# Designing an antibody Fv against a glutaredoxin

The surface covered on this gammaproteobacterial glutaredoxin spans a sheet, a neighbouring helix and nearby loops. The strands offer mostly hydrophobic side chains, while the helix mixes methionines and alanines with acidic residues.

Target sequence: MNEVVIFTTRWCPFCIRAKALLDRKAVVYQEVAVDGDAAMRQEMAEAAGATSVPQIWIGGQHIGGCDQLYGLERSGGLDPLLAC

Starting design: VH: QVQLQESGPGLVKPSETLSLTCTVSGGSIDIRPSTLGWIRQPPGKGLEWIGSIRHTVLIKYNPSLKSRVTISVDTSKNQFSLKMNSMTAADTAVYYCARGDDLDEEVSAKSRAKPFNYWGQGTLVTVSS VL: QSALTQPPSVSGAPGQRVAISCTGSSAKIDPRDYFHWYQQLPRTAPKLLIYGSSKRASGVPDRFSGSQSGTSASLVITGLQPEDEADYFCQSYDKVQKATVFGTGTKVTVL

Predicted structure:
Amino acid sequence: MNEVVIFTTRWCPFCIRAKALLDRKAVVYQEVAVDGDAAMRQEMAEAAGATSVPQIWIGGQHIGGCDQLYGLERSGGLDPLLAC
Amino acid sequence: QVQLQESGPGLVKPSETLSLTCTVSGGSIDIRPSTLGWIRQPPGKGLEWIGSIRHTVLIKYNPSLKSRVTISVDTSKNQFSLKMNSMTAADTAVYYCARGDDLDEEVSAKSRAKPFNYWGQGTLVTVSS
Amino acid sequence: QSALTQPPSVSGAPGQRVAISCTGSSAKIDPRDYFHWYQQLPRTAPKLLIYGSSKRASGVPDRFSGSQSGTSASLVITGLQPEDEADYFCQSYDKVQKATVFGTGTKVTVL
Repeated sequence: MNEVVIFTTRWCPFCIRAKALLDRKAVVYQEVAVDGDAAMRQEMAEAAGATSVPQIWIGGQHIGGCDQLYGLERSGGLDPLLAC
Repeated sequence: QVQLQESGPGLVKPSETLSLTCTVSGGSIDIRPSTLGWIRQPPGKGLEWIGSIRHTVLIKYNPSLKSRVTISVDTSKNQFSLKMNSMTAADTAVYYCARGDDLDEEVSAKSRAKPFNYWGQGTLVTVSS
Repeated sequence: QSALTQPPSVSGAPGQRVAISCTGSSAKIDPRDYFHWYQQLPRTAPKLLIYGSSKRASGVPDRFSGSQSGTSASLVITGLQPEDEADYFCQSYDKVQKATVFGTGTKVTVL
């Protein structure tokens, strides 16, 4: 199973929604909270090319945020990516 | 206790690719917050940071080397790797893998240069025809 | 040219005090970033000595201390011992290159 890493803040509805999808699939993911950590937020933004949360990686591949994750699910692309 | 060990060839021909692996024991490389890094030292000279990876996905490279360096992680083997293309004699150096844990909350939140508190023993890579 | 410059060498007799400067280029070093210090004994890997400009790493004797003033830092060794003979490197962040940078290094000789 591929490793899943998600960057979040605690007051983020899209983060909650993204985690809900991962939880429904019984995915074990590493959550990195960026609340109050300006250096980490900058590191995430540089790696993602975006400043918003959530930001999600699967198997080292940057997926994007909540909308991109749900898009993969709707297209049937998420399960194969998690399995690899 | 965490230990790091570099492995890879000690001799590389000019224009070829260096490939090194760091094996971490005594601790998981996906434990946050930790920084995994590669640093090199030409004989008799100072330390040069090559690049780092944090949380297995946040990669930074030394801009002077960025075009020819790749750092990757294999969490299933508890290893991380360095590839450096187009090697020249100027790249002859001891190559270290290193790990930095967050040692203090305030320092970690404010320091953009992360300290490295674990180092491998280093491996000499000579670039020679 | 290096963002962090150190004297090439300093020396002292056993029991004395030596200081190693790490001078940051104001164009490249932000005073809000921290400095770290490493000791490198002959033919060994570097060892973290000081982090966060002034905090001693685990197992480091209290005769080692660090400080920061603006874009520059200093490592002080009091009660100099023969085993302190080594190379010493500072580390900080180059805000122009957006990269970790090490100082030019200082050899400490115990007379």

Every structure and outcome here is a model's prediction, plausible but unverified by measurement. Numbering runs sequentially along each chain, without an antibody numbering scheme. Binder residues are marked VH or VL; unmarked residues are the target's.

Initially, CDR-H2 lies across Val5, Phe7, Val32 and Trp57 on the sheet and Met40, Glu43, Met44 and Glu46 on the helix. Each step applies several swaps to the reference, the best design so far.

## Step 1: VH Asp30→Leu / VH Arg54→Tyr / VH Lys114→Ser

VH Asp30 sits near the like-charged Glu3, VH Arg54 forms a salt bridge with Glu43, and VH Lys114 grazes the helix. Together, the swaps decrease predicted affinity. No reliable pose emerges. Removing two positive charges near Glu43 may outweigh any relief of repulsion at Glu3.

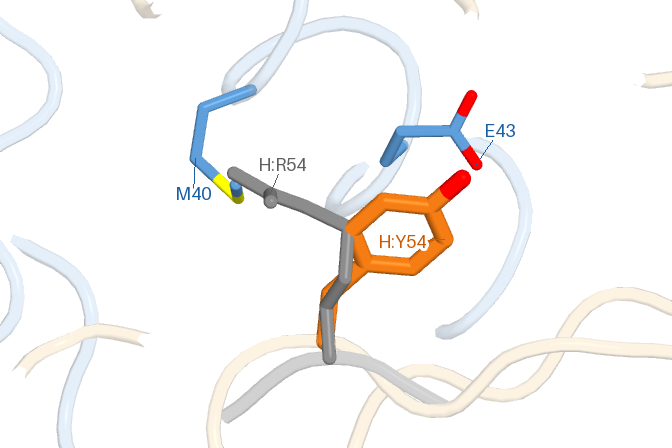
VH Arg54→Tyr beside Met40 and Glu43, with the old side chain gray, the new one orange and target residues blue. Here and below, any dashes link polar atoms that lie close in one sampled model; the text goes by what most predictions agree on, which may be fewer bonds.

## Step 2: VH Arg32→Lys / VH Arg54→Ile / VH Leu58→Ile

VH Arg32 has no steady partner, VH Arg54 pairs with Glu43, and VH Leu58 rests on Phe7, Glu43, Met44 and Trp57. The predicted effect is favorable, and this becomes the reference.

VH Ile54 packs against Met40 and Glu43, VH Ile58 against Phe7, Glu43 and Ala47, and VH Lys32 brushes Gln30. VH Lys60 picks up the Glu43 salt bridge, so the binder plausibly gains hydrophobic contact while keeping that charge paired.

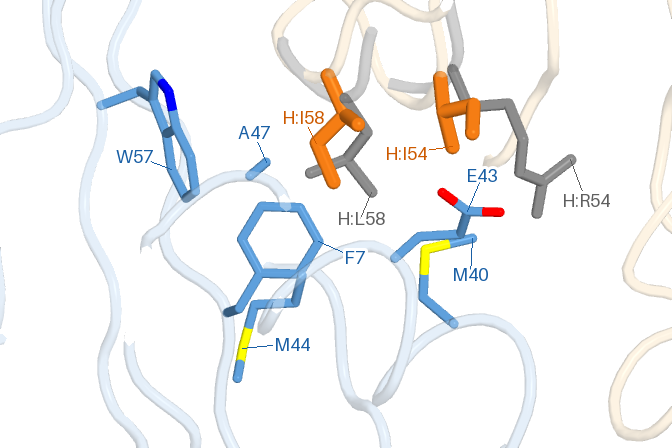
VH Leu58→Ile / VH Arg54→Ile amid Phe7, Met40, Glu43, Met44, Ala47 and Trp57.

## Step 3: VH Asp30→Thr / VH Ile58→Pro / VH Ser111→Arg

VH Asp30 makes a backbone hydrogen bond with Gln30, VH Ile58 bridges sheet and helix, and VH Ser111 grazes Ala39. Following these swaps, modelled binding is greatly reduced. The pose is uncertain; proline may distort CDR-H2, or arginine may crowd the helix.

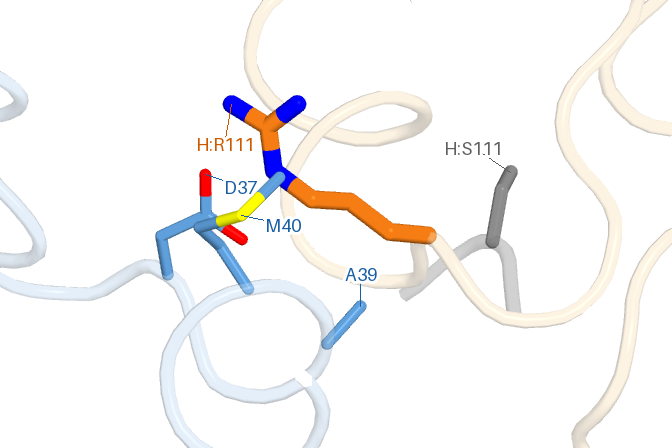
VH Ser111→Arg, overlaid on the reference pose near Asp37, Ala39 and Met40.

## Step 4: VH Lys32→Arg / VH Ala109→Thr / VL Tyr93→Trp

VH Lys32 and VL Tyr93 lightly touch Gln30 and Gln42, respectively. In CDR-H3, VH Ala109 packs against Asp37 and hydrogen-bonds to Ala39, backbone to backbone. Carrying the swaps, the binder is expected to bind worse than the reference. VH Thr109 keeps both interactions and the other newcomers stay peripheral, so the contacts leave the decline unexplained.

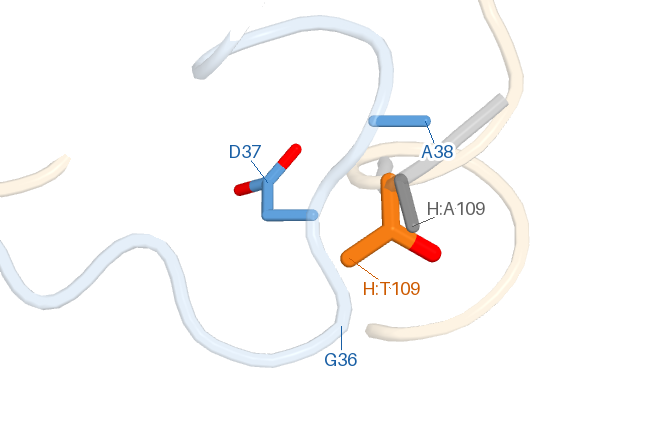
VH Ala109→Thr beside Gly36, Asp37 and Ala38.

## Step 5: VH Ile58→Leu / VH Ala109→Val / VL Lys98→Asn

VH Ile58 touches Phe7, Glu43 and Ala47, VH Ala109 holds the Ala39 backbone, and VL Lys98 skims Glu46. The modelled complex shows impaired binding.

VH Leu58 additionally reaches Met44 and Trp57, and VL Tyr93 hydrogen-bonds to Gln42. However, VH Val109 loses the backbone bond and framework VH Thr75 leaves Glu3. Those losses may outweigh the extra contacts.

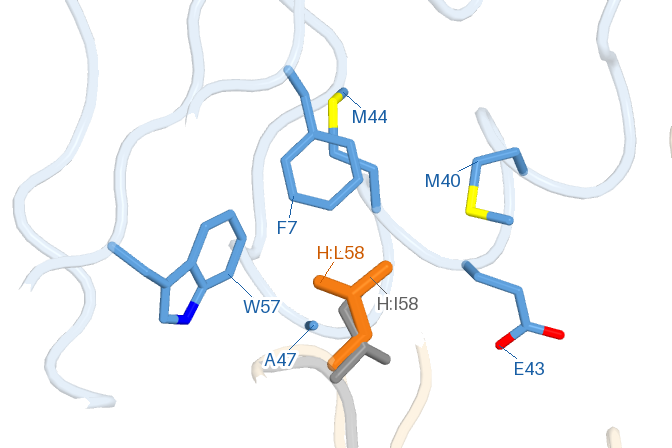
VH Ile58→Leu among Phe7, Glu43, Met44, Ala47 and Trp57.

## Step 6: VH His55→Leu / VH Ser108→Tyr / VH Ala109→Tyr

VH His55 hydrogen-bonds to Gln30 and packs against Phe7, Val32 and Met40. VH Ser108 and VH Ala109 sit by Asp37 and Ala39. The changes sharply decrease predicted affinity. No dependable pose results. Leucine cannot supply histidine's side-chain hydrogen bond, and adjacent tyrosines may be too bulky here.

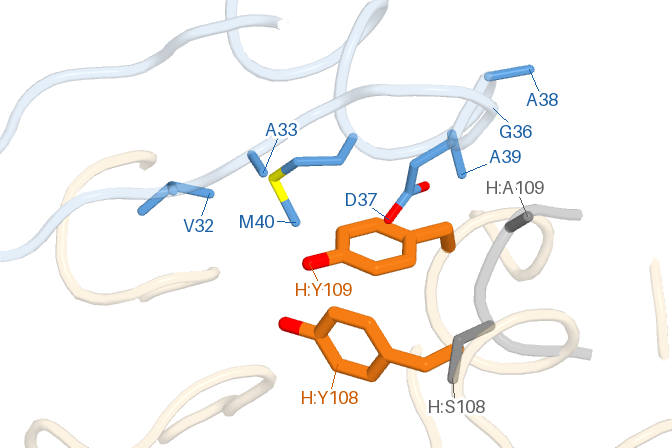
VH Ala109→Tyr / VH Ser108→Tyr, overlaid on the reference pose near Gly36, Asp37, Ala38 and Ala39.

## Step 7: VH Asp30→Asn / VH Ile58→Thr / VH Ser108→Leu / VH Ala109→Pro

VH Asp30 contacts Gln30, VH Ile58 covers Phe7, and the two CDR-H3 residues adjoin Asp37 and Ala39. The computed effect is strongly unfavorable. With the pose unresolved, two explanations are plausible: threonine brings polarity to a hydrophobic patch, and proline lacks the amide hydrogen used in backbone bonding.

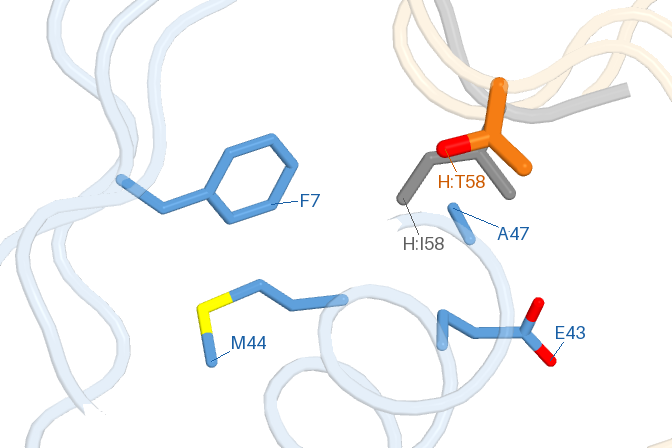
VH Ile58→Thr beside Phe7, Glu43, Met44 and Ala47.

## Step 8: VH His55→Phe / VH Ile58→Leu / VH Ala109→Ser

VH His55 bonds to Gln30, VH Ile58 lies between Phe7 and the helix, and VH Ala109 rests on Asp37. Following the swaps, predicted binding is reduced. The model finds no convincing placement. Phenylalanine keeps a ring but drops its hydrogen-bonding nitrogens, a possible cost that cannot be separated from the other swaps.

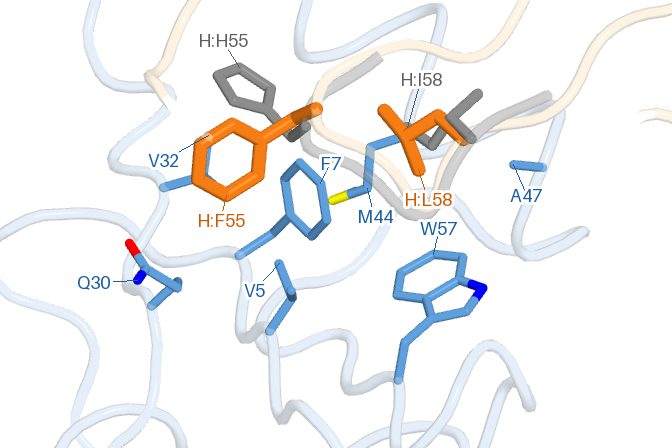
VH His55→Phe / VH Ile58→Leu near Phe7, Gln30, Val32, Met44 and Trp57.

## Step 9: VH His55→Ile / VH Val57→Ala / VH Ile58→Leu / VH Arg112→Leu

The three CDR-H2 residues cover the sheet, with VH Val57 on Val5, Phe7 and Trp57. VH Arg112 only skims Ala39, Gln42 and Glu43. This binder is predicted to bind better than the reference and replaces it.

Sheet contact actually thins: VH Ile55 keeps Phe7 and Met40 but loses Gln30, VH Ala57 has no steady partner, and VH Leu58 packs only against Glu43. The gain probably comes from the helix, where VH Leu112 settles onto Ala39, Gln42 and Glu43. VH Ala109 adds a backbone bond to Ala38, and VL Tyr93 and VL Lys98 engage Glu46.

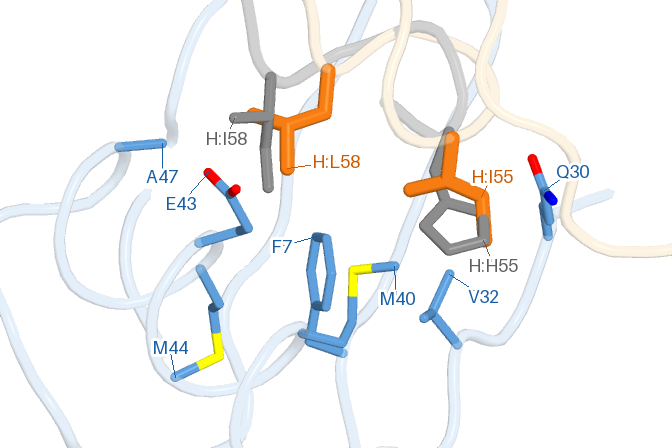
VH His55→Ile / VH Ile58→Leu near Phe7, Gln30, Val32, Met40 and Glu43.

## Step 10: VH Lys60→Asn / VH Ala109→Tyr / VL Lys98→Asn

VH Lys60 forms salt bridges with Glu43 and Glu46, VH Ala109 bonds to the Ala38 and Ala39 backbone, and VL Lys98 lies against Glu46. The complex shows severely impaired binding in the model. Its pose is unreliable. Neutral asparagines probably leave the glutamates uncompensated, while tyrosine may obstruct the backbone's close approach.

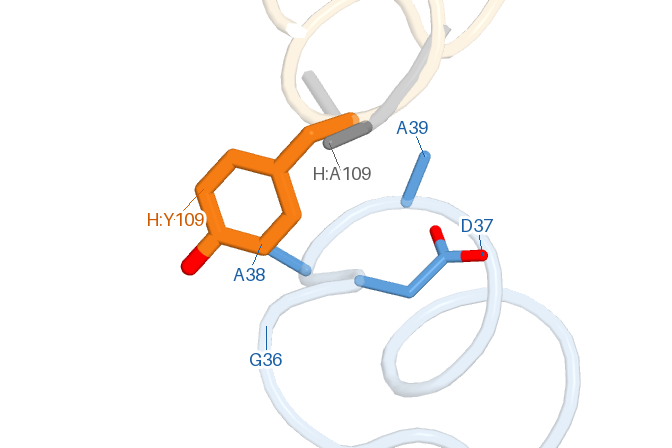
VH Ala109→Tyr, overlaid on the reference pose by Gly36, Asp37, Ala38 and Ala39.

## Step 11: VH Thr56→Leu / VH Ser108→Gly / VH Ser111→Ala

VH Thr56 hydrogen-bonds to Gln30, while both serines graze the start of the helix. The changes decrease predicted affinity. VH Leu56 finds no steady partner, the smaller CDR-H3 residues keep their light contacts, and VH Leu58 gains Met44. The lost hydrogen bond is the likeliest cost, though glycine may also loosen the loop.

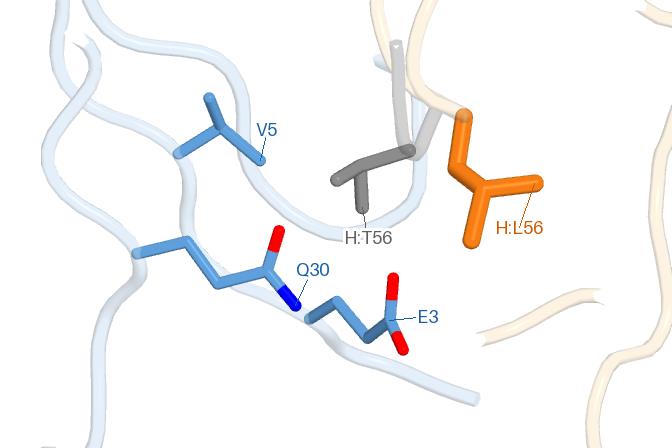
VH Thr56→Leu near Glu3, Val5 and Gln30.

## Step 12: VH Ile54→Glu / VH Ser111→Thr / VH Leu112→Tyr / VL Lys98→Arg

All four face the helix: VH Ile54 at Met40 and Glu43, VH Ser111 at Ala39, VH Leu112 at Ala39, Gln42 and Glu43, and VL Lys98 at Glu46. The predicted effect is highly unfavorable. No trustworthy pose emerges. The new glutamate would likely repel Glu43, and tyrosine may fit poorly where leucine sat.

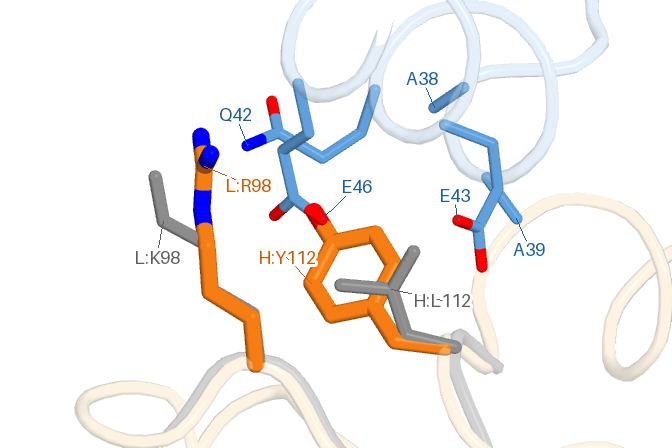
VH Leu112→Tyr / VL Lys98→Arg, overlaid on the reference pose near Ala39, Gln42, Glu43 and Glu46.

## Step 13: VH Ile29→Ser / VH Lys32→Arg / VH Ile55→His

VH Ile29 and VH Lys32, in CDR-H1, lack steady target contacts; VH Ile55 packs against Phe7 and Met40. Following these swaps, predicted binding is greatly enhanced, making this the reference.

VH His55 bonds to Gln30 through side chain and backbone and packs against Val32 and Met40. VH Arg32 adds a backbone hydrogen bond with Gln30, while VH Ser29 stays out of contact. VH Ala57 now meets Phe7 and makes a backbone hydrogen bond with Trp57, and VH Leu58 reaches Met44. The swaps seem to reseat the binder on the sheet, adding to step 9's helix contacts.

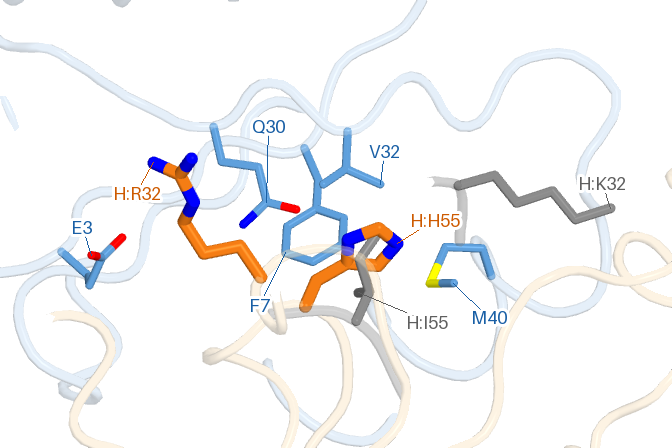
VH Ile55→His / VH Lys32→Arg around Phe7, Gln30, Val32 and Met40.

## Step 14: VH Ser108→Lys / VH Lys114→Arg / VL Tyr93→Arg

VH Ser108 grazes Asp37 and Ala39, VH Lys114 grazes Ala39, and VL Tyr93 grazes Gln42 and Glu46. The variant is expected to bind much like the reference, which stays.

The new side chains form salt bridges with Asp37, Glu43 and Glu46, respectively, while VH Lys60 stops packing against Glu43. Exposed ion pairs may barely repay the cost of shedding water.

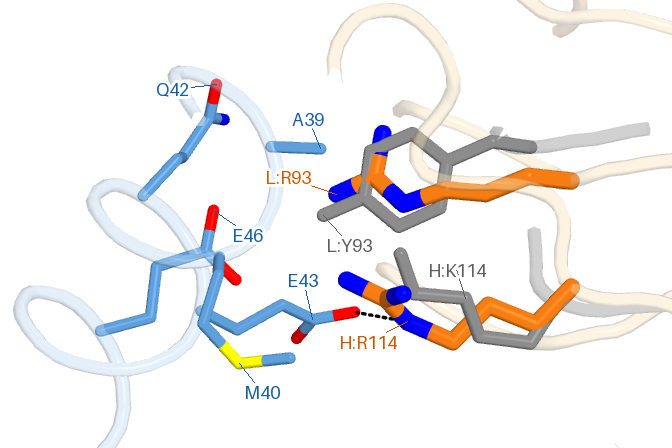
VL Tyr93→Arg / VH Lys114→Arg near Ala39, Gln42, Glu43 and Glu46.

## Step 15: VH Ser108→His / VH Leu112→Val / VL Tyr93→Asn

VH Leu112 packs along the helix, while VH Ser108 and VL Tyr93 touch lightly near Asp37 and Glu46. The modelled complex shows essentially unchanged binding, so the reference stays.

VH His108 hydrogen-bonds to Asp37, but VH Val112 only skims the helix, VL Asn93 loses contact, and VH Lys60 gives up its Glu46 bridge. Gains and losses may cancel.

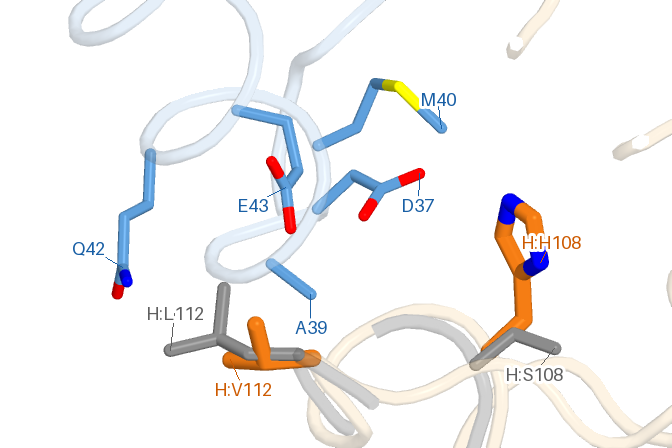
VH Leu112→Val / VH Ser108→His near Asp37, Ala39, Gln42 and Glu43.

## What this target wants

The overall best design comes from step 13. It has a confidently modelled interface and is predicted to bind far better than the start. Its net changes are VH Ile29→Ser / VH Arg54→Ile / VH Val57→Ala / VH Arg112→Leu.

Final design: VH: QVQLQESGPGLVKPSETLSLTCTVSGGSSDIRPSTLGWIRQPPGKGLEWIGSIIHTALIKYNPSLKSRVTISVDTSKNQFSLKMNSMTAADTAVYYCARGDDLDEEVSAKSLAKPFNYWGQGTLVTVSS VL: QSALTQPPSVSGAPGQRVAISCTGSSAKIDPRDYFHWYQQLPRTAPKLLIYGSSKRASGVPDRFSGSQSGTSASLVITGLQPEDEADYFCQSYDKVQKATVFGTGTKVTVL

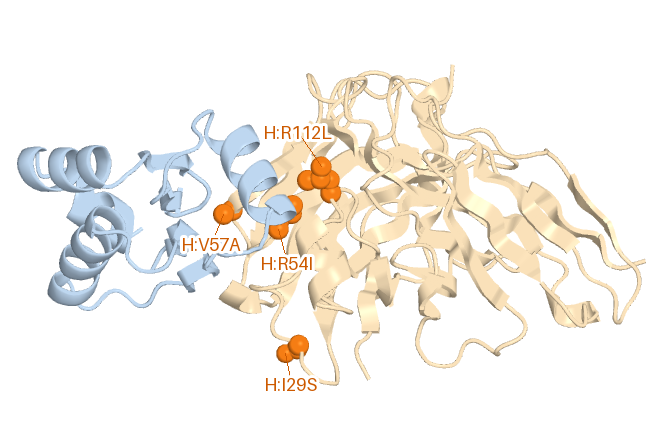
The final complex, with the target pale blue, the binder pale orange and side chains differing from the start as orange spheres.

On the sheet, the predictions favor hydrogen bonds to Gln30, supplied by VH His55 and VH Arg32, alongside nonpolar cover for Val5, Phe7 and Trp57 from a small VH Ala57. An aliphatic residue at VH 58 joins sheet to helix, and framework VH Thr75 bonds to Glu3.

On the helix, they favor aliphatic packing from VH Ile54 and VH Leu112, although a design with VH Val112 fares similarly. VH Lys60 supplies positive charge for Glu43 and Glu46, and a small VH Ala109 lets the backbone meet Ala38 and Ala39.

Since swaps always come in groups, individual preferences remain inferences. The predictions argue against replacing VH Ala109, placing proline or threonine at VH 58, removing the VH Thr56 hydroxyl or the VH Lys60 charge, and putting an acid beside Glu43. Extra peripheral salt bridges bring no clear predicted gain.